# Editing a nanobody against ribonuclease VapC

The target, bacterial ribonuclease VapC: MNYLLDTNVISELVAEQPSQKVVEWIDTLTDERIYLSAITIGELKKGIEKLPASQRKELLREWLTEELLIRFAGRILSIDTAVMLTWGQLTATLEQRGRKLPAMNSLIVALALQGGFTLVTRNAADFRDTGVTVLNPWL

The starting nanobody, numbered sequentially along its chain: EVQLVESGGGLVQPGRSLTLSCAASGFTAFFYGYGWYRQAPGKQRELVAAIVITKTDYADSVKGRFTISRDNAKNSIYLQMNSLRPEDTALYYCAAARISSDQFYWGQGTQVTVSS

A model of the two together, with the target as the first chain:
């Protein structure tokens, strides 16, 4: 079973006092089962750059480029044409049912569906009825 | 949670070398910074060396003699101790802290004794 982490999972693991449940869950996995999306990389960079100037901000900048990107080299999913075709099908189906997801959420779902990943997130309810398998490690 | 196991301590003569090892377990080990601390009898625990991401830092008393390093493939942290002196005699602890936290996790320690 391969897992695609939503941004909130990585943010939790970097937090000063992360959920013990989340830490314990991810520590049961081997590295090769854990994937990130390019969306998550972008969201992490945005969040870091919005921080006020501080030593913590500089530490997180360095952590992103020297730890995270290196550790997950080869396991960061890109948004390509195949993913966007899946996204078009997904969003059309959801909108016909009167449901609209924020664009970043629907893109993450398309990545998970295209690659057959279980999506790992704190916000499992946001992804109900999308056809993606969801795991909330906070529970 | 991260678990830390030290090894490599022992009795050595002045001027010799030792390598200490610290095995860190768990996927989350890569979210931590690491350090070596030491405590001589009757003294407070003091920082010897730290490694956070790519940045290293050393106590003045060990600069040029000790080198901290990390092997992410083995989840291991090393302290290469060269030109050992009797005043380096102490119980050496591996420590871990999350990158944005001041909460520390400690190993049980490994004894280094430098004596003729």
């Amino acid at each position: 079973m391969n897992y695609l982490l939503d941004t909130n999972v990585i943010s939790e693991l970097v937090a000063e006092q992360p959920s013990q449940k989340v830490v314990e869950w991810i520590d049961t996995l081997t590295d090769e089962r854990i994937y990130l999306s390019a969306i998550t990389i972008g969201e992490l960079k945005k969040g870091i750059e919005k921080l006020p100037a501080s030593q913590r901000k500089e530490l997180l900048r360095e952590w992103l480029t020297e730890e995270l990107l290196i550790r997950f080299a080869g396991r960061i999913l890109s948004i390509d044409t195949a993913v966007m075709l899946t996204w078009g099908q997904l969003t059309a189906t959801l909108e016909q049912r009167g449901r609209k997801l924020p664009a970043m959420n629907s893109l993450i779902v398309a990545l998970a569906l295209q690659g057959g990943f279980t999506l790992v997130t704190r916000n499992a309810a946001d992804f109900r009825d999308t056809g993606v398998t969801v795991l909330n490690p906070w529970l | 949670e991260v678990q830390l196991v030290e090894s490599g301590g022992g009795l050595v003569q002045p001027g010799r070398s030792l390598t200490l090892s610290c095995a860190a377990s768990g996927f989350t080990a890569f979210f931590y910074g690491y350090g070596w601390y030491r405590q001589a009898p009757g003294k407070q625990r003091e920082l010897v060396a730290a490694i956070v991401i790519t940045k290293t830092d050393y106590a003045d008393s060990v600069k040029g003699r000790f080198t901290i390093s990390r092997d992410n493939a083995k989840n291991s942290i090393y302290l290469q101790m060269n030109s050992l002196r009797p005043e380096d005699t102490a119980l050496y602890y591996c420590a871990a802290a999350r990158i944005s936290s001041d909460q520390f996790y400690w190993g049980q320690g490994t004894q280094v004794t430098v004596s003729s």

All structures and binding effects described here are computed predictions, and none has been measured.

## Trial 1: p.Thr28His + p.Phe31Gln

What happens when the binder's CDR1 takes p.Thr28His + p.Phe31Gln? The result is about level with the starting design, which remains the template, the best design so far.

Thr28 rests against target Val23 and hydrogen-bonds to Asp27. In a shifted pose, His28 instead bonds to target Asp31 and the backbone of Ile26 and Leu29, and binder Ala29 gains contacts. However, Gln31 gives up the phenylalanine's packing on target Leu13, Val14 and Trp63, and binder Phe27 loses contacts too. Gains and losses may cancel.

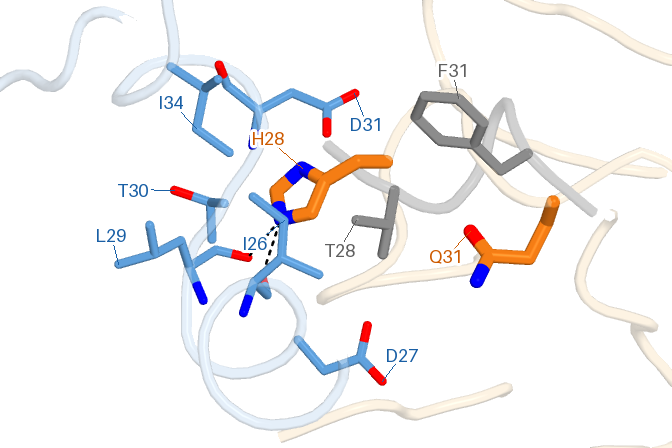
The edits p.Thr28His + p.Phe31Gln, with the old binder laid onto the new pose, show old side chains in gray, new ones in orange and target residues, including Ile26, Asp27 and Asp31, in blue. Dashes in these pictures mark polar contacts in a single prediction; the text counts only contacts that most of the models share.

## Trial 2: p.Thr28Tyr

How does p.Thr28Tyr fare alone? It is inferior by the score and is dropped. Threonine bonds to target Asp27 through both backbone and side chain, whereas the tyrosine variant cannot be placed reliably on the target. The ring may be hard to accommodate, but there are no trustworthy contacts to confirm that.

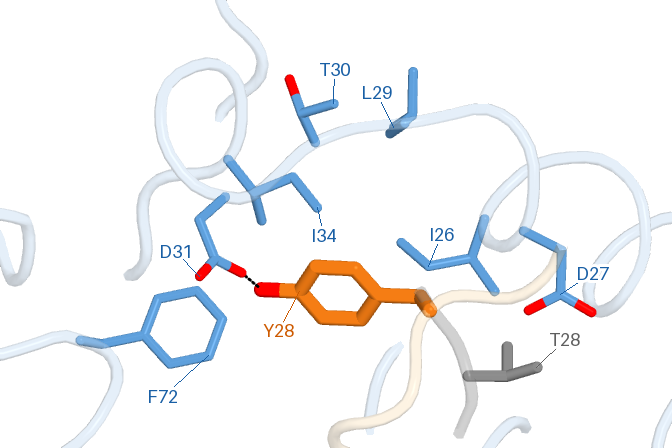
The edit p.Thr28Tyr is shown with target residues including Ile26, Asp27, Asp31 and Phe72.

## Trial 3: p.Lys55Arg + p.Ile99Leu

What comes of p.Lys55Arg + p.Ile99Leu, in CDR2 and CDR3 respectively? The pair is superior by the score and becomes the template.

Lys55 has no stable partner, but Arg55 forms a salt bridge with target Glu62, and binder framework Arg70 gains another with target Glu67. Leu99 lies against target Leu59 and Trp63, just as isoleucine does. Charge pairing is a plausible explanation, although neither edit is tested separately.

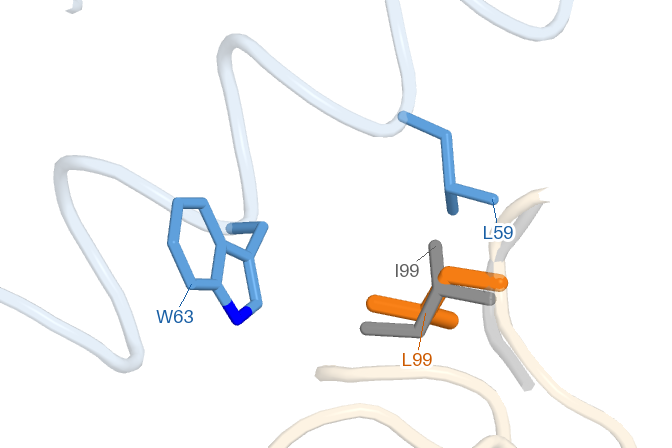
The edit p.Ile99Leu appears beside target Leu59 and Trp63.

## Trial 4: p.Thr54Lys

And if p.Thr54Lys adds a positive charge to CDR2? This design is superior by the score, so the edit is carried forward. Thr54 hydrogen-bonds to target Glu62 and touches Glu66. Lysine gives up those bonds but keeps the Glu66 contact and adds a salt bridge to it. A long, positive side chain seems to suit this acidic helix.

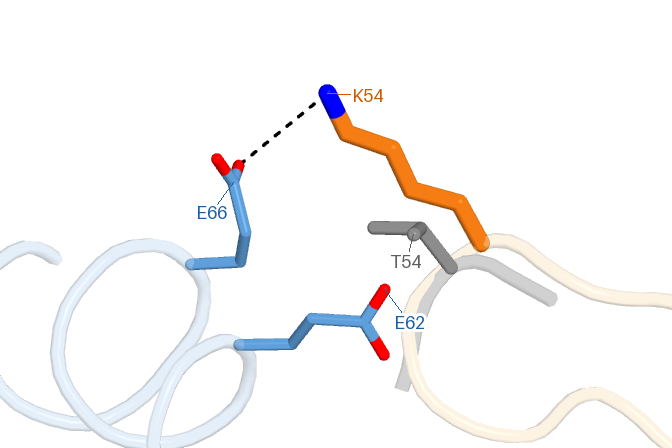
The edit p.Thr54Lys is drawn with target Glu62 and Glu66.

## Trial 5: p.Ile53Val + p.Arg98Tyr

Where does p.Ile53Val + p.Arg98Tyr, spanning CDR2 and CDR3, leave the design? It is inferior by the score, and the template stands.

The shorter Val53 keeps target Leu59, Glu62, Trp63 and Glu67 but loses Glu66. Tyr98 trades arginine's salt bridge with target Asp27 for packing against Pro18 and Val23. The lost charge pair may outweigh the new contacts, but this trial cannot divide the blame.

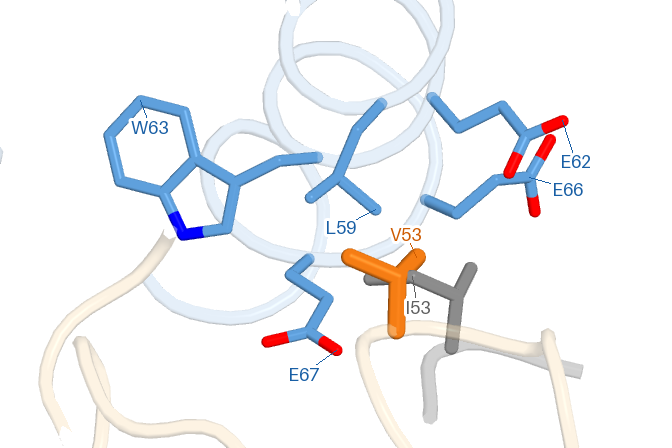
The edit p.Ile53Val sits among target Leu59, Glu62, Trp63, Glu66 and Glu67.

## Trial 6: p.Ala29Phe + p.Arg98Tyr

What if that tyrosine comes with a CDR1 edit, as p.Ala29Phe + p.Arg98Tyr? The design is far inferior by the score and is set aside.

Ala29 touches target Phe72 and bonds through its backbone to Asp31. Phe29 moves that bond to target Trp63 and adds packing on Leu68 and Arg71, while binder Phe30 loses Leu68. Tyr98 meets only target Val23, again without the salt bridge. Both the rearranged loop and the missing charge could contribute.

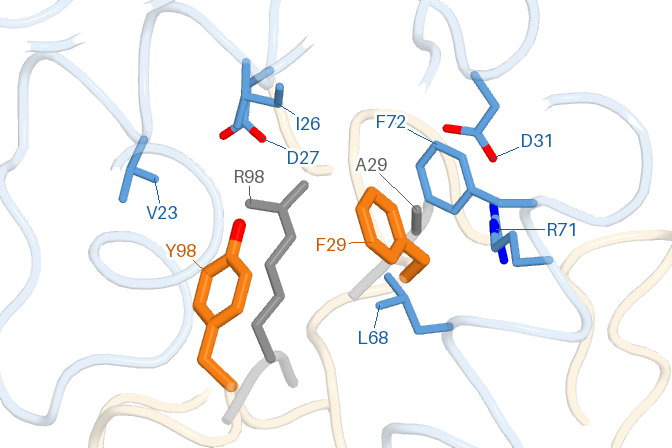
The edits p.Ala29Phe + p.Arg98Tyr are shown with target residues including Val23, Asp27, Leu68 and Arg71.

## Trial 7: p.Ile53Asn + p.Gln103Phe

How does p.Ile53Asn + p.Gln103Phe compare? By the score it is far inferior, and neither edit is kept.

Ile53 spans the target helix from Leu59 to Glu67, whereas polar Asn53 holds only Glu62, and neighboring binder Lys54 loses its salt bridge. In CDR3, Gln103 bonds to the backbone of target Leu13 and touches Val23, while Phe103 merely grazes Gln20. Each edit appears to remove useful chemistry, nonpolar surface in one case and a hydrogen bond in the other.

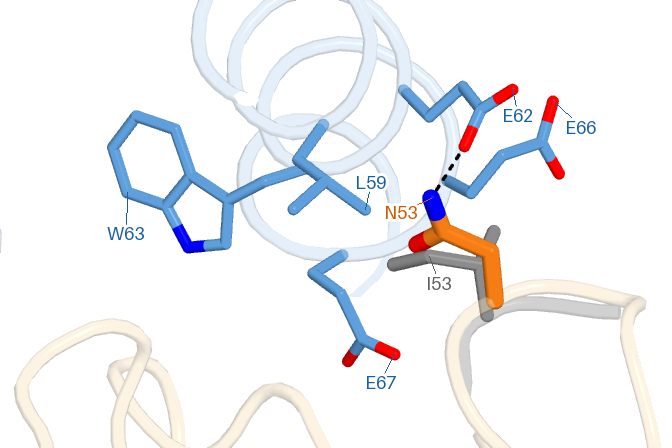
The edit p.Ile53Asn is pictured with target Leu59, Glu62, Trp63, Glu66 and Glu67.

## Trial 8: p.Ser100Phe

What does p.Ser100Phe do in CDR3? The score is essentially unchanged, and the template stays. Ser100 bonds to the backbone of target Glu16 and touches Pro18. Phenylalanine turns instead to the hydrophobic target residues Val14, Leu59, Leu60 and Trp63, while binder Leu99 loses Leu59. This looks like an even exchange of contacts.

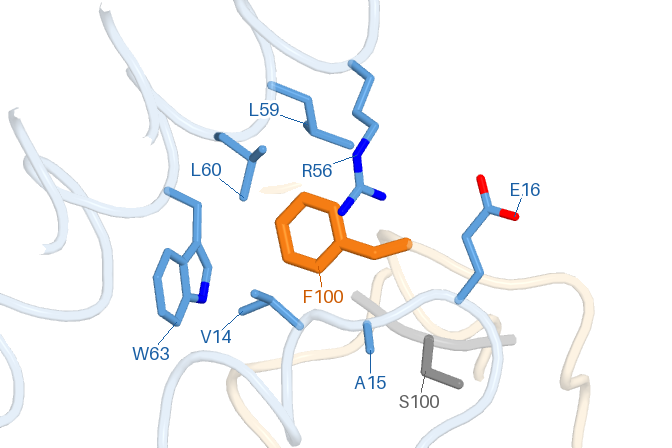
The edit p.Ser100Phe appears with target residues including Val14, Glu16, Leu59, Leu60 and Trp63.

## Trial 9: p.Ala29Phe + p.Ser100Phe

What about both phenylalanines together, p.Ala29Phe + p.Ser100Phe? They roughly tie with the template and are not adopted. Phe100 again leaves target Glu16 for the hydrophobic patch. Phe29 loses alanine's contacts with target Asp31 and Phe72 and only brushes Arg71. Since Phe29 is tolerated here, its bulk alone is unlikely to explain trial 6.

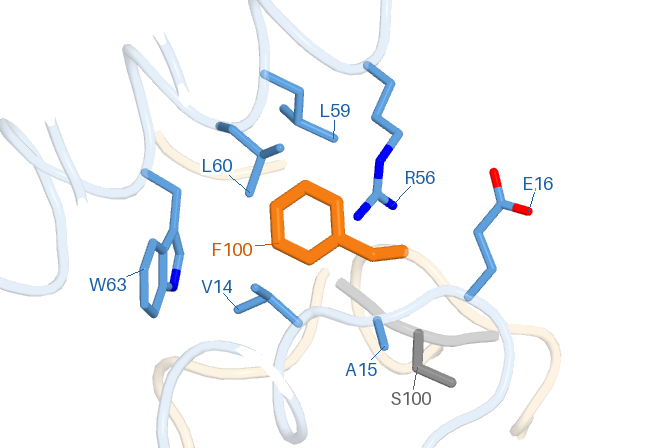
The edit p.Ser100Phe is drawn near target residues including Val14, Arg56, Leu59 and Trp63.

## Trial 10: p.Tyr32Phe + p.Asp102Glu

Does p.Tyr32Phe + p.Asp102Glu, in CDR1 and CDR3, move the design either way? It scores about the same, leaving the template in place. Phe32 keeps tyrosine's contact with target Leu59 and adds Trp63, but binder Leu99 loses Leu59. Asp102 only skims target Glu16, and Glu102 only skims Gln17 and Pro18, so either acid probably contributes little.

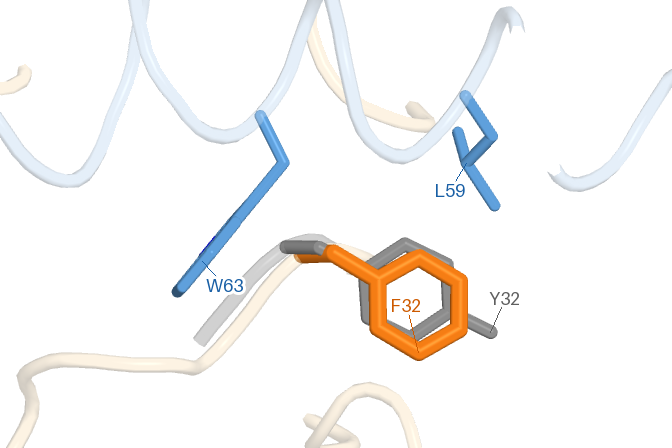
The edit p.Tyr32Phe is shown beside target Leu59 and Trp63.

## Trial 11: p.Tyr32Trp

And a larger ring there, with p.Tyr32Trp? The design is on a par with the template, which is retained. Trp32 loses tyrosine's contact with target Leu59 and finds no lasting replacement, while binder Phe30 gains target Val14. Packing from position 32 may therefore be dispensable.

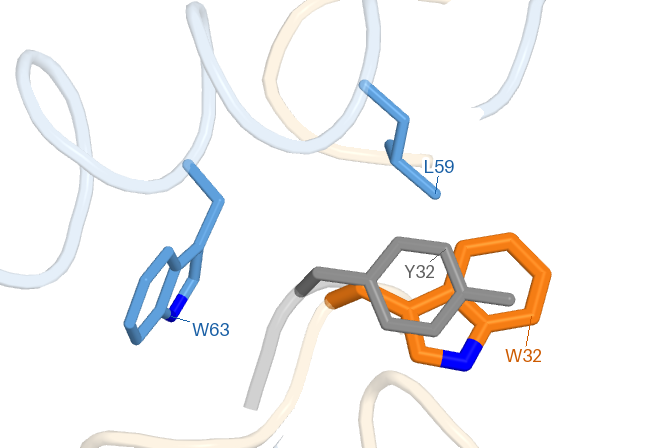
The edit p.Tyr32Trp is pictured with target Leu59 and Trp63.

## Trial 12: p.Arg98Gly + p.Ser101Asp

What follows from p.Arg98Gly + p.Ser101Asp in CDR3? The pair is far inferior by the score and is discarded.

The salt bridge from Arg98 to target Asp27 disappears, as does the faint touch of Ser101 on target Glu16, and neither replacement finds a stable partner. Glycine may loosen the loop, and a more negative loop may suit these acidic target residues poorly. The two effects cannot be separated here.

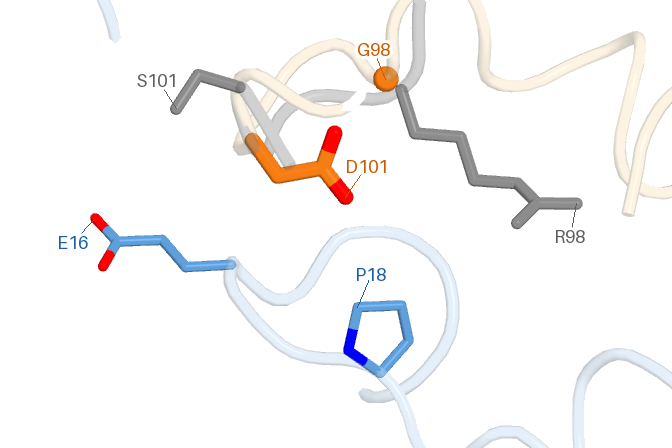
The edits p.Arg98Gly + p.Ser101Asp appear with target Glu16 and Pro18, the old binder laid onto the new pose.

## Trial 13: p.Tyr32Ala + p.Ser100Phe

How does the design respond to p.Tyr32Ala + p.Ser100Phe? It is superior by the score and takes over as the template.

Ala32 gives up target Leu59 and only grazes Trp63 and Glu67. Phe100 leaves serine's partners to lie against target Arg56, Leu59 and Leu60. Elsewhere, binder Thr28, Phe30 and Arg98 gain contacts with target Arg71, Leu5 and Leu13, respectively. Because p.Ser100Phe alone makes little difference, removing the tyrosine seems to matter, perhaps by making room around target Leu59. Ala32 is not tested alone, so that cooperation is an inference.

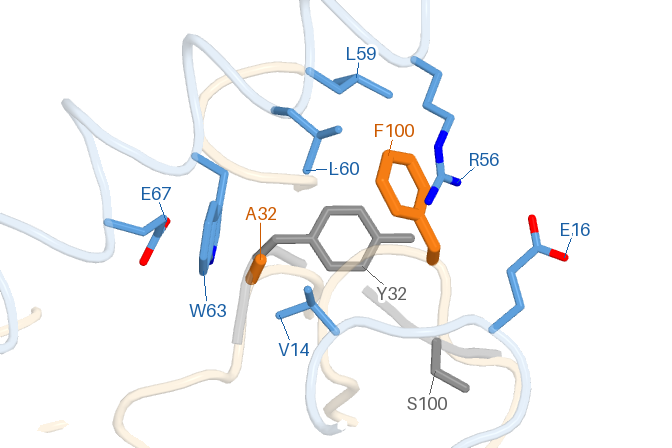
The edits p.Tyr32Ala + p.Ser100Phe are drawn with target residues including Arg56, Leu59, Leu60 and Trp63.

## Trial 14: p.Ser101Ile + p.Gln103Ser

What is the effect of p.Ser101Ile + p.Gln103Ser, further along CDR3? The result is far inferior by the score, so the template holds.

Ser101 lightly touches target Ala15 and Glu16, and Gln103 now only brushes target Gln20 and Val23. Ile101 reaches target Pro18, while Ser103 has no steady partner. These small changes hardly explain so large a drop, though binder Phe30 and Arg98 also lose their packing on target Leu5 and Leu13.

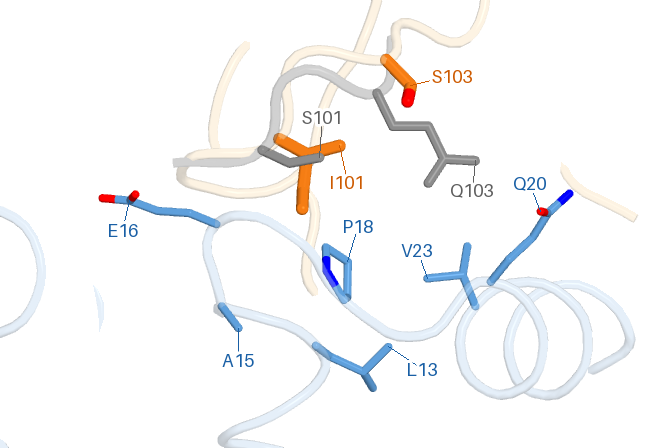
The edits p.Ser101Ile + p.Gln103Ser are shown with target residues including Glu16, Pro18, Gln20 and Val23.

## Trial 15: p.Ile53Val

What does p.Ile53Val do by itself? The score is about the same, and isoleucine stays. Valine keeps the same target partners, Leu59, Glu62, Trp63, Glu66 and Glu67, so a smaller branched side chain seems sufficient. This points toward p.Arg98Tyr as the cost in trial 5, although the template there is different.

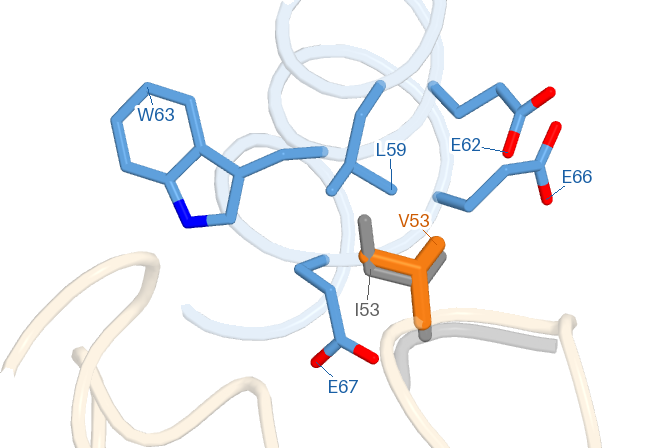
The edit p.Ile53Val is seen against target Leu59, Glu62, Trp63, Glu66 and Glu67.

## What does this target want from a binder?

The best design comes from trial 13, carries p.Tyr32Ala + p.Thr54Lys + p.Lys55Arg + p.Ile99Leu + p.Ser100Phe, and is far superior to the start by the score, with a confidently predicted interface.

Its sequence: EVQLVESGGGLVQPGRSLTLSCAASGFTAFFAGYGWYRQAPGKQRELVAAIVIKRTDYADSVKGRFTISRDNAKNSIYLQMNSLRPEDTALYYCAAARLFSDQFYWGQGTQVTVSS

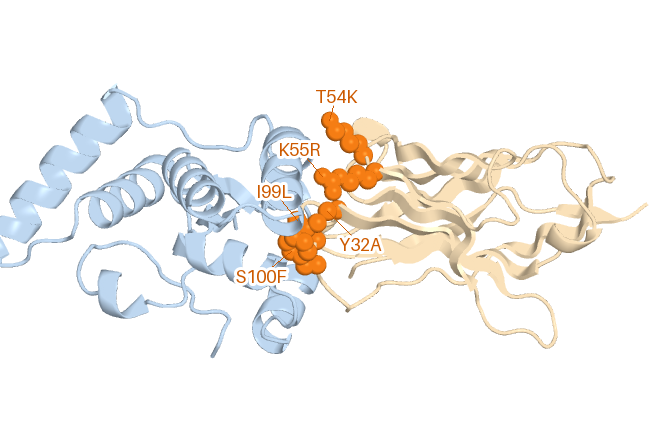
The whole final complex shows the target in pale blue, the binder in pale orange and side chains that differ from the start as orange spheres.

The predictions favor hydrophobic contacts from all three loops. Binder Phe27 covers target Ile26 and Ile34, and binder Phe30 sits among target Leu5, Ile10, Leu13, Leu68 and Phe72. Binder Leu99, Phe100 and an isoleucine or valine at 53 gather around target Leu59 and Trp63, with Phe100 favored when position 32 is small.

They also favor positive side chains facing the acidic helix: binder Arg55 pairs with target Glu62, and binder Arg70 with target Glu67. Lysine is favored at 54, although its salt bridge is not among the final contacts. Binder Thr28 supplies hydrogen bonds to target Asp31 and Arg71, and binder Arg98 ends up bonded to the backbone of target Leu13.

The predictions disfavor tyrosine at binder position 28. They also disfavor every design that replaces Arg98 or Gln103 or makes position 53 polar, though those warnings all rest on paired edits.